Interviewer: What chemical problem does this site pose?

Designer: The target, the tRNA threonylcarbamoyladenosine biosynthesis protein TsaE from Chloroflexota, presents a strand flanked by aromatic and charged side chains. A binder must satisfy backbone hydrogen bonds while accommodating both kinds of neighbour. All structures and outcomes here are computed, with no experimental confirmation.

Interviewer: The target sequence is: MNSKIIKSKSAQETLMIGEKIASKLKGNEIILLFGELGSGKTTLSQGLIKGLGYEGWPRSPSFVIVKEYKVKYKIQHMDFYRLDDLASLLGFGIEDYLNMDSIKIIEWPEIGMELMNKEYLKINISKTKSNDNRIINITSVGNLNFNIK

Our first template, a 71-residue minibinder, is: VTPEQVRRMQERLKRALEVAYPGAEITGLSARLARIPDHVVFVFSARKDGREERHHILAPVGDEWDPLRQH

Modelled complex:
Amino acid sequence: MNSKIIKSKSAQETLMIGEKIASKLKGNEIILLFGELGSGKTTLSQGLIKGLGYEGWPRSPSFVIVKEYKVKYKIQHMDFYRLDDLASLLGFGIEDYLNMDSIKIIEWPEIGMELMNKEYLKINISKTKSNDNRIINITSVGNLNFNIK
Amino acid sequence: VTPEQVRRMQERLKRALEVAYPGAEITGLSARLARIPDHVVFVFSARKDGREERHHILAPVGDEWDPLRQH
């Protein structure tokens, strides 16, 4: 298990960190984003997606559980924040999306952890005393062949 | 959940998509019942200028559902 801690001073730096991680992806990774509300998970997700070559719209409808993009790789950006429990995920039909061949970027993954592959990139984003500063802890879980450096 | 309820929600979503994706082609808009009581899944794609996104929305049934309201 390999891990690295990166400090970010701004939303722009968080976005750039996402872009750097994306440059090392091979096309079927599961990326799980953990952190409290407002920690920067969505900013990091946007950086990942941008680094994979997709420029999205500035806003989207509310209540979106899964967004899909098709560039070099299929990308599924998932957000489980609005779902209460595993039963809700199953009732939505999330298993069909998880079984697709794609890079999966999942925010608020906690309620769905029983459904996840045992190999994933874990990213934990935590706030610091400074309002704009973040600590981003990147961990390769399982036999994932990912160069964190 | 009735077909008329779903149609009203779908029309509300169509109007919201004009706001969210100005000038984009919206395709594949469909609805299905979720296996969560009183919920509908809407699916659609938005495409413009080489951008394409497919969205899967979980919506609670009701005349007060607002696809643009943040929570």

Every swap is in the binder. Take A34G+E52M+E53M+R54Q. A34 grazes target G91, E52 and E53 hydrogen-bond to target Y54, and R54 forms a salt bridge with target E68. Will binding be less tight?

Designer: Yes, much less, by prediction. M53 lies against target W57, K67 and Y69 but loses the glutamate's hydrogen bonds, and Q54 loses the salt bridge. Those polar losses may matter, though no swap is isolated.

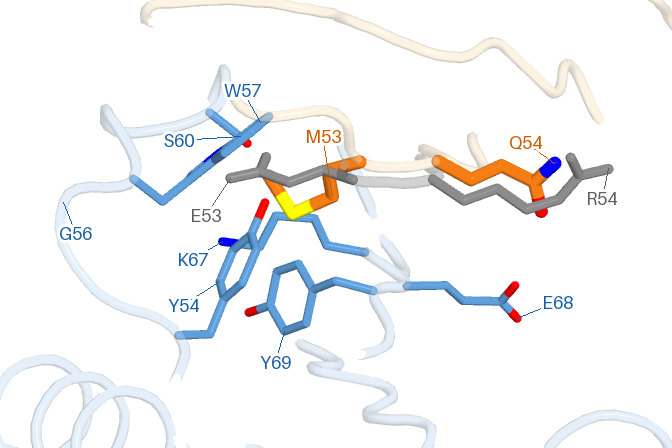
E53M and R54Q near target Y54, W57 and E68, with old side chains gray, new ones orange and target residues blue. In every panel, a dashed line is a polar contact in that particular model; a bond that most other predictions lack is treated as absent in the text.

Interviewer: R32 hydrogen-bonds to the backbone of target F92. Does R32M help or hurt?

Designer: It hurts predicted binding badly. Methionine cannot donate that bond and finds no stable partner, although one lost bond may not explain so large a drop.

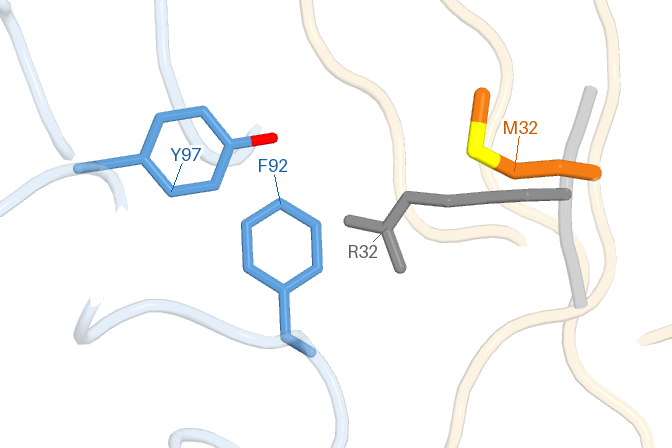
R32M near target F92 and Y97.

Interviewer: I57 rests on target F63 and V64. What is the effect of I57V?

Designer: Negative, in the model. Valine keeps both partners, but binder L58 loses its backbone bond to target F63 and its contact with I65. The binder's helix gains contact with F63, so the cause is unclear.

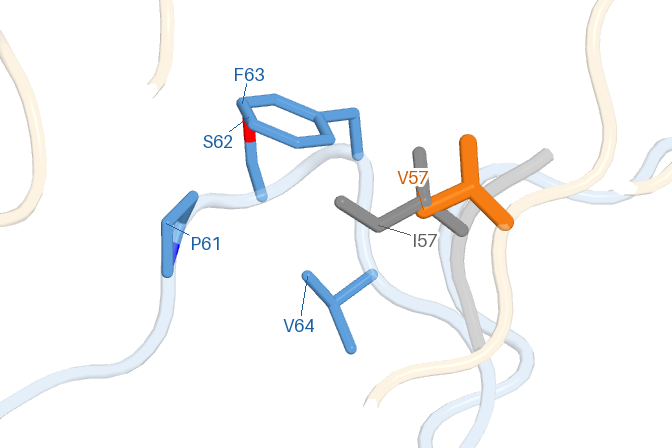
I57V beside target F63 and V64.

Interviewer: Assess V19E+T27V+R54Q+R69P. V19 brushes target R59, T27 has no regular partner, R54 pairs with target E68, and R69's backbone bonds to target S62.

Designer: Predicted affinity probably holds. E19 gains a salt bridge to R59, Q54 loses one while keeping its backbone pairing, and P69 leans on S62. Gains and losses may cancel.

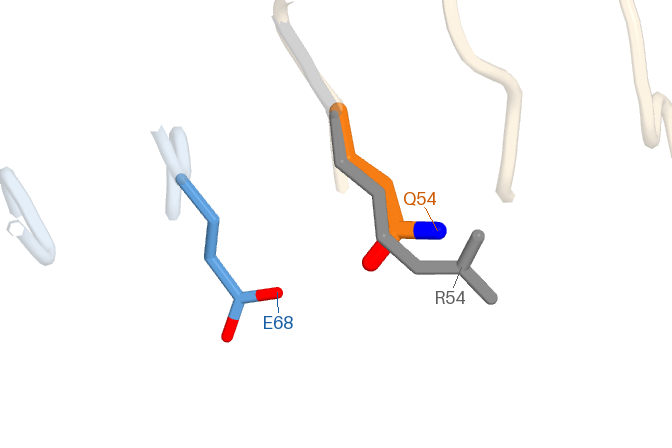
R54Q opposite target E68.

Interviewer: H55, on the binder's pairing strand, touches target K67. Does H55N gain or lose affinity?

Designer: It gains predicted affinity and becomes the template. Asparagine still touches K67, while binder E53 gains a salt bridge to that lysine and binder H56 reaches target F92. The smaller side chain may give its neighbours room to settle.

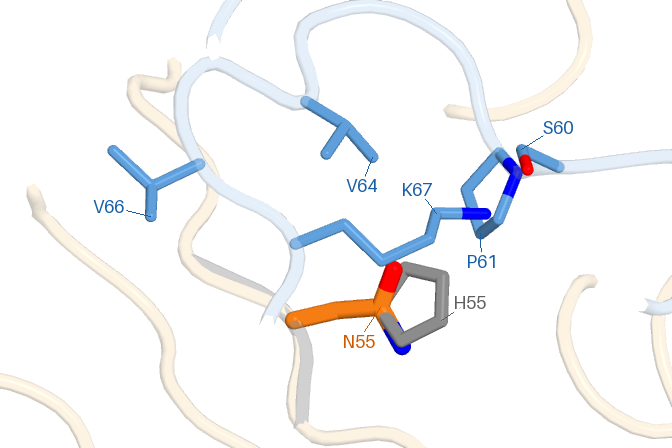
H55N near target V64, V66 and K67.

Interviewer: I57 now contacts target P61, F63 and V64. Will binding be less tight after I57F?

Designer: No, about equally tight in the model. The ring exchanges P61 for target I65, while binder L58 loses its backbone bond to F63. There seems to be room for bulk, but no reward.

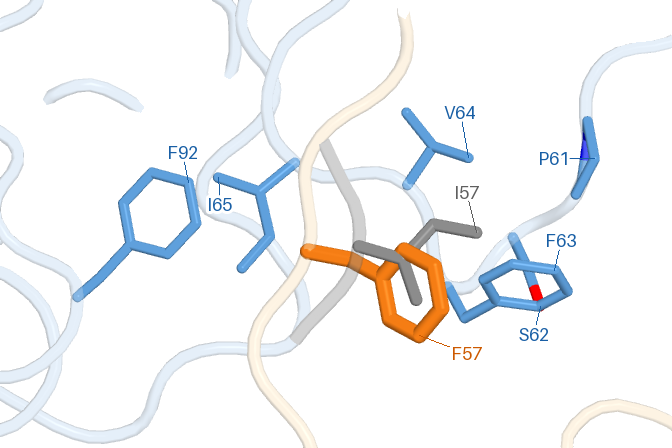
I57F among target P61, F63, V64 and I65.

Interviewer: In A24Y+R32K+R47K+L68V, R32 is the donor to target F92, A24 and R47 graze target W57, and L68 grazes target S62. Help or hurt?

Designer: It is predicted to hurt. Y24 reaches target R59, but K32 loses the bond, and binder Y21, R51 and E53 all stop packing against W57. Uncovering that indole could be costly.

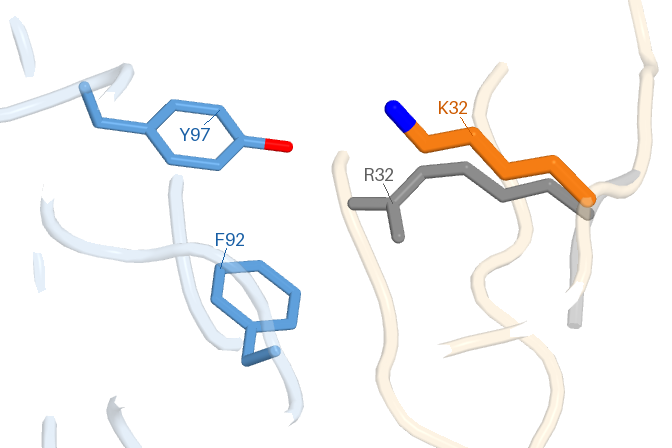
R32K near target F92 and Y97.

Interviewer: What is the effect of A20E+R32K+A34L+L58Y? On the target, A20 touches P61, R32 bonds to F92, A34 skims G91, and L58 pairs with F63 while contacting I65 and F92.

Designer: Neutral, as computed. E20 gains a salt bridge to target R59 and a bond to S60's backbone, and Y58 exchanges F92 for target L83. These may offset the bond that K32 again fails to make.

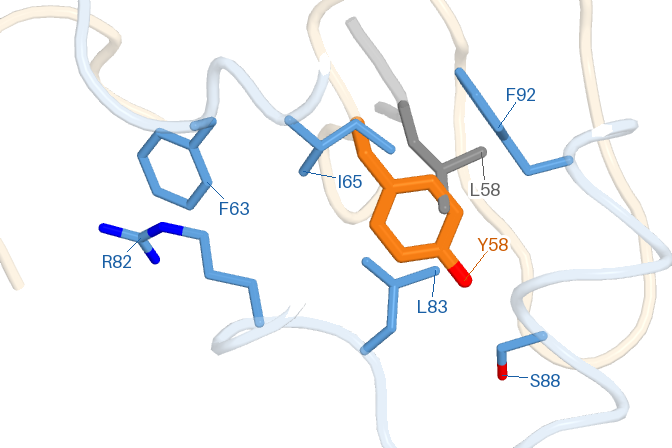
L58Y among target F63, I65, L83 and F92.

Interviewer: W65, in a binder loop, lies against target F63. How do you assess W65Y?

Designer: Expect little change in affinity. Tyrosine makes no lasting contact, but binder L17 and A20 move onto F63, perhaps replacing the tryptophan's cover.

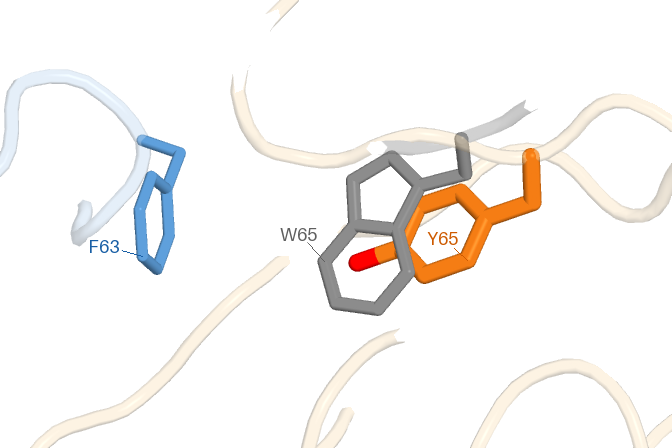
W65Y near target F63.

Interviewer: Does R32N+R47K+E52Q+P67A gain or lose? R32 bonds to target F92, R47 grazes target W57, and the backbones of E52 and P67 bond to target Y54 and S62 respectively.

Designer: Neither, by prediction. A67 keeps backbone pairing with S62, while Q52 and N32 lose their bonds. So R32's bond can be spared in some combinations, and the contacts leave methionine's large penalty unexplained.

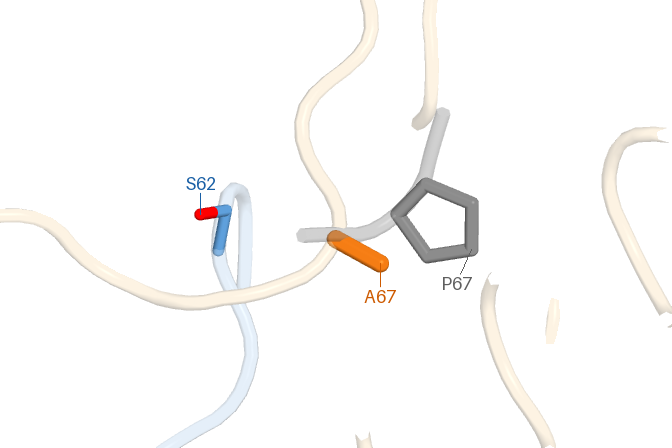
P67A beside target S62.

Interviewer: Consider E52D+E53I+H56F+P60V. E52 and E53 bond to target Y54, E53 also pairs with target K67, H56 bonds to target E68 and Y97, and P60 brushes target F63. Less tight?

Designer: Yes, far less in the prediction, which yields no reliable arrangement of the complex. I therefore cannot describe new contacts. Removing two polar anchors together is a plausible cause.

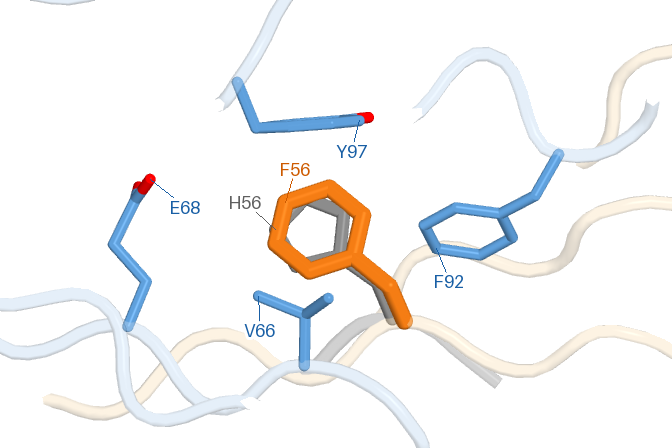
H56F with target V66, E68, F92 and Y97.

Interviewer: This round is E53Y alone. Besides its bonds to target Y54 and K67, the glutamate lies against target W57 and Y69. Help or hurt?

Designer: It hurts predicted binding severely. Tyrosine keeps the two aromatic contacts and bonds to target R59's backbone, but loses the Y54 bond and K67 salt bridge. This pocket apparently wants a carboxylate, consistent with the methionine and isoleucine variants.

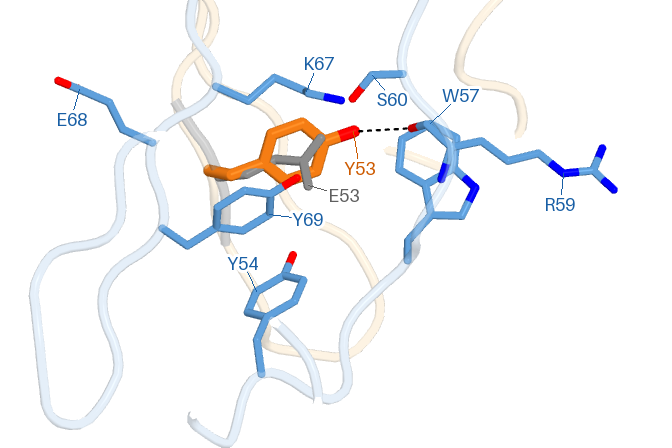
E53Y among target Y54, W57, R59, K67 and Y69.

Interviewer: What about S30T+R51I+R69K+Q70M? S30 has no regular partner. On the target, R51 touches Y54 and W57 and bonds to G56, R69 bonds to S62, and Q70 grazes R82.

Designer: Positive, by prediction, and all four enter the template. I51 lies along target Y54, E55 and G56, M70 covers target F63 and R82, and binder L13, A16 and L17 close on F63. T30 and K69 make no lasting contact. Added nonpolar burial may explain the gain, but no single swap earns the credit.

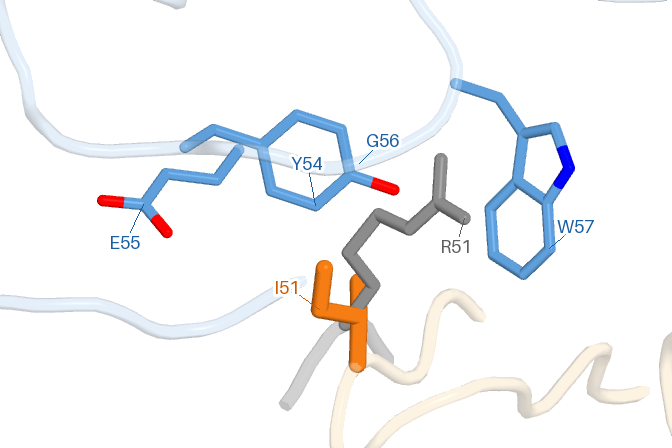
R51I along target Y54, E55, G56 and W57.

Interviewer: Assess L13Y+Y21N+H56F+P67L. L13 and P67 touch target F63, Y21 covers target W57 and P61, and H56 bonds to target E68 and Y97.

Designer: It is likely to lose affinity in the model. F56 keeps the packing and backbone pairing but cannot make those two side-chain bonds. N21 bonds to W57 but gives up P61, and L67 leaves F63, where Y13 stays. Any of these losses could contribute.

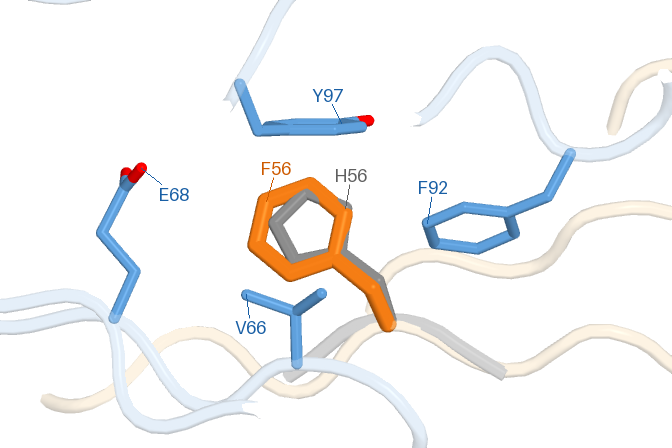
H56F among target V66, E68, F92 and Y97.

Interviewer: I57 still rests on target F63 and V64. Does I57V gain or lose on this template?

Designer: Neither, as computed. Valine keeps both partners. The L58 contacts lost with it earlier are already absent from this template, which may be why the same swap now costs little.

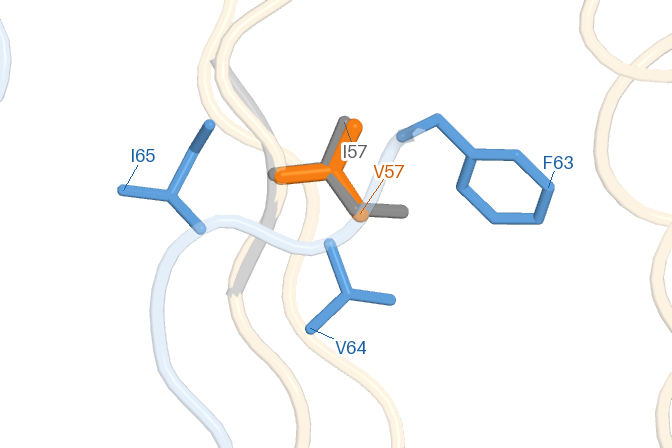
I57V near target F63, V64 and I65.

Interviewer: A46, on a neighbouring binder strand, sits against target W57. Will binding be less tight after A46N?

Designer: Yes, less tight by prediction. Asparagine leaves W57 and only skims target K67, while binder Y21, A24 and K48 also lose the indole. A larger, polar group probably disrupts that close fit.

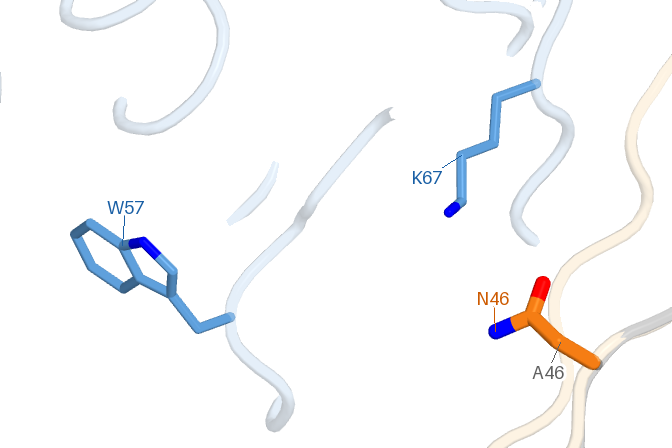
A46N near target W57 and K67.

Interviewer: Does E11D+I51R+N55H+M70I help or hurt? E11 has no regular partner. On the target, I51 lines Y54 through G56, N55 touches V64, and M70 covers F63 and R82.

Designer: It hurts predicted binding greatly. R51 contacts target Y54 and W57, and H55 touches V64 and K67. I70 leaves both of methionine's partners, and the binder's helix withdraws from F63. That exposure may matter, though two earlier swaps are also reversed.

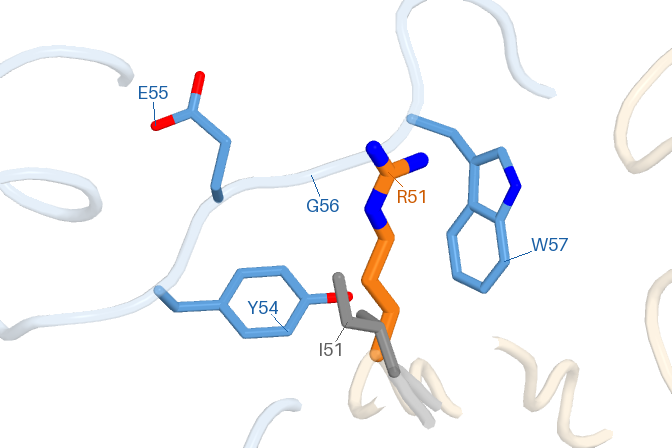
I51R beside target Y54, E55, G56 and W57.

Interviewer: Which design comes out best?

Designer: The one carrying S30T+R51I+H55N+R69K+Q70M, with a confidently modelled interface and better predicted binding than the start: VTPEQVRRMQERLKRALEVAYPGAEITGLTARLARIPDHVVFVFSARKDGIEERNHILAPVGDEWDPLKMH

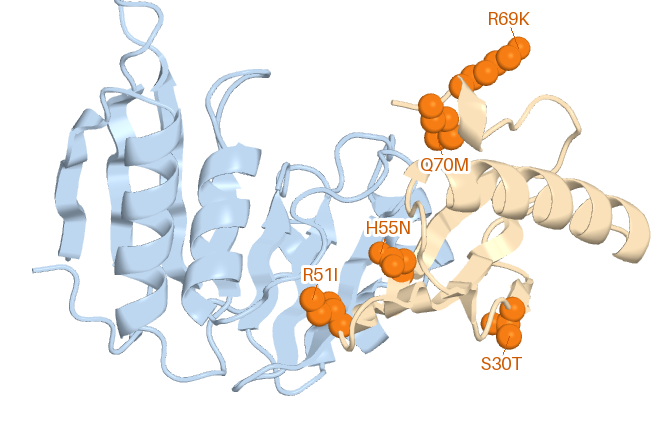
The final complex, with the target pale blue, the binder pale orange and side chains that differ from the start as orange spheres.

Interviewer: What does this target want from a binder?

Designer: The predictions favor a strand whose positions 54 and 56 pair with the backbone of target I65, V66 and E68. They favor glutamate at binder 53, facing target Y54 and K67, and asparagine over histidine at 55. Histidine at 56, bonding to target E68 and Y97, looks preferable too, though it is never swapped alone.

Around that polar core, they favor nonpolar cover: binder Y21, A24 and a small A46 on target W57, and binder L13, A16, L17 and M70 on target F63. Isoleucine at 51 belongs to the best combination, while 57 accepts several hydrophobic side chains, depending on the template. They argue against replacing the carboxylate at 53, putting methionine in place of R32, or crowding W57 with asparagine at 46.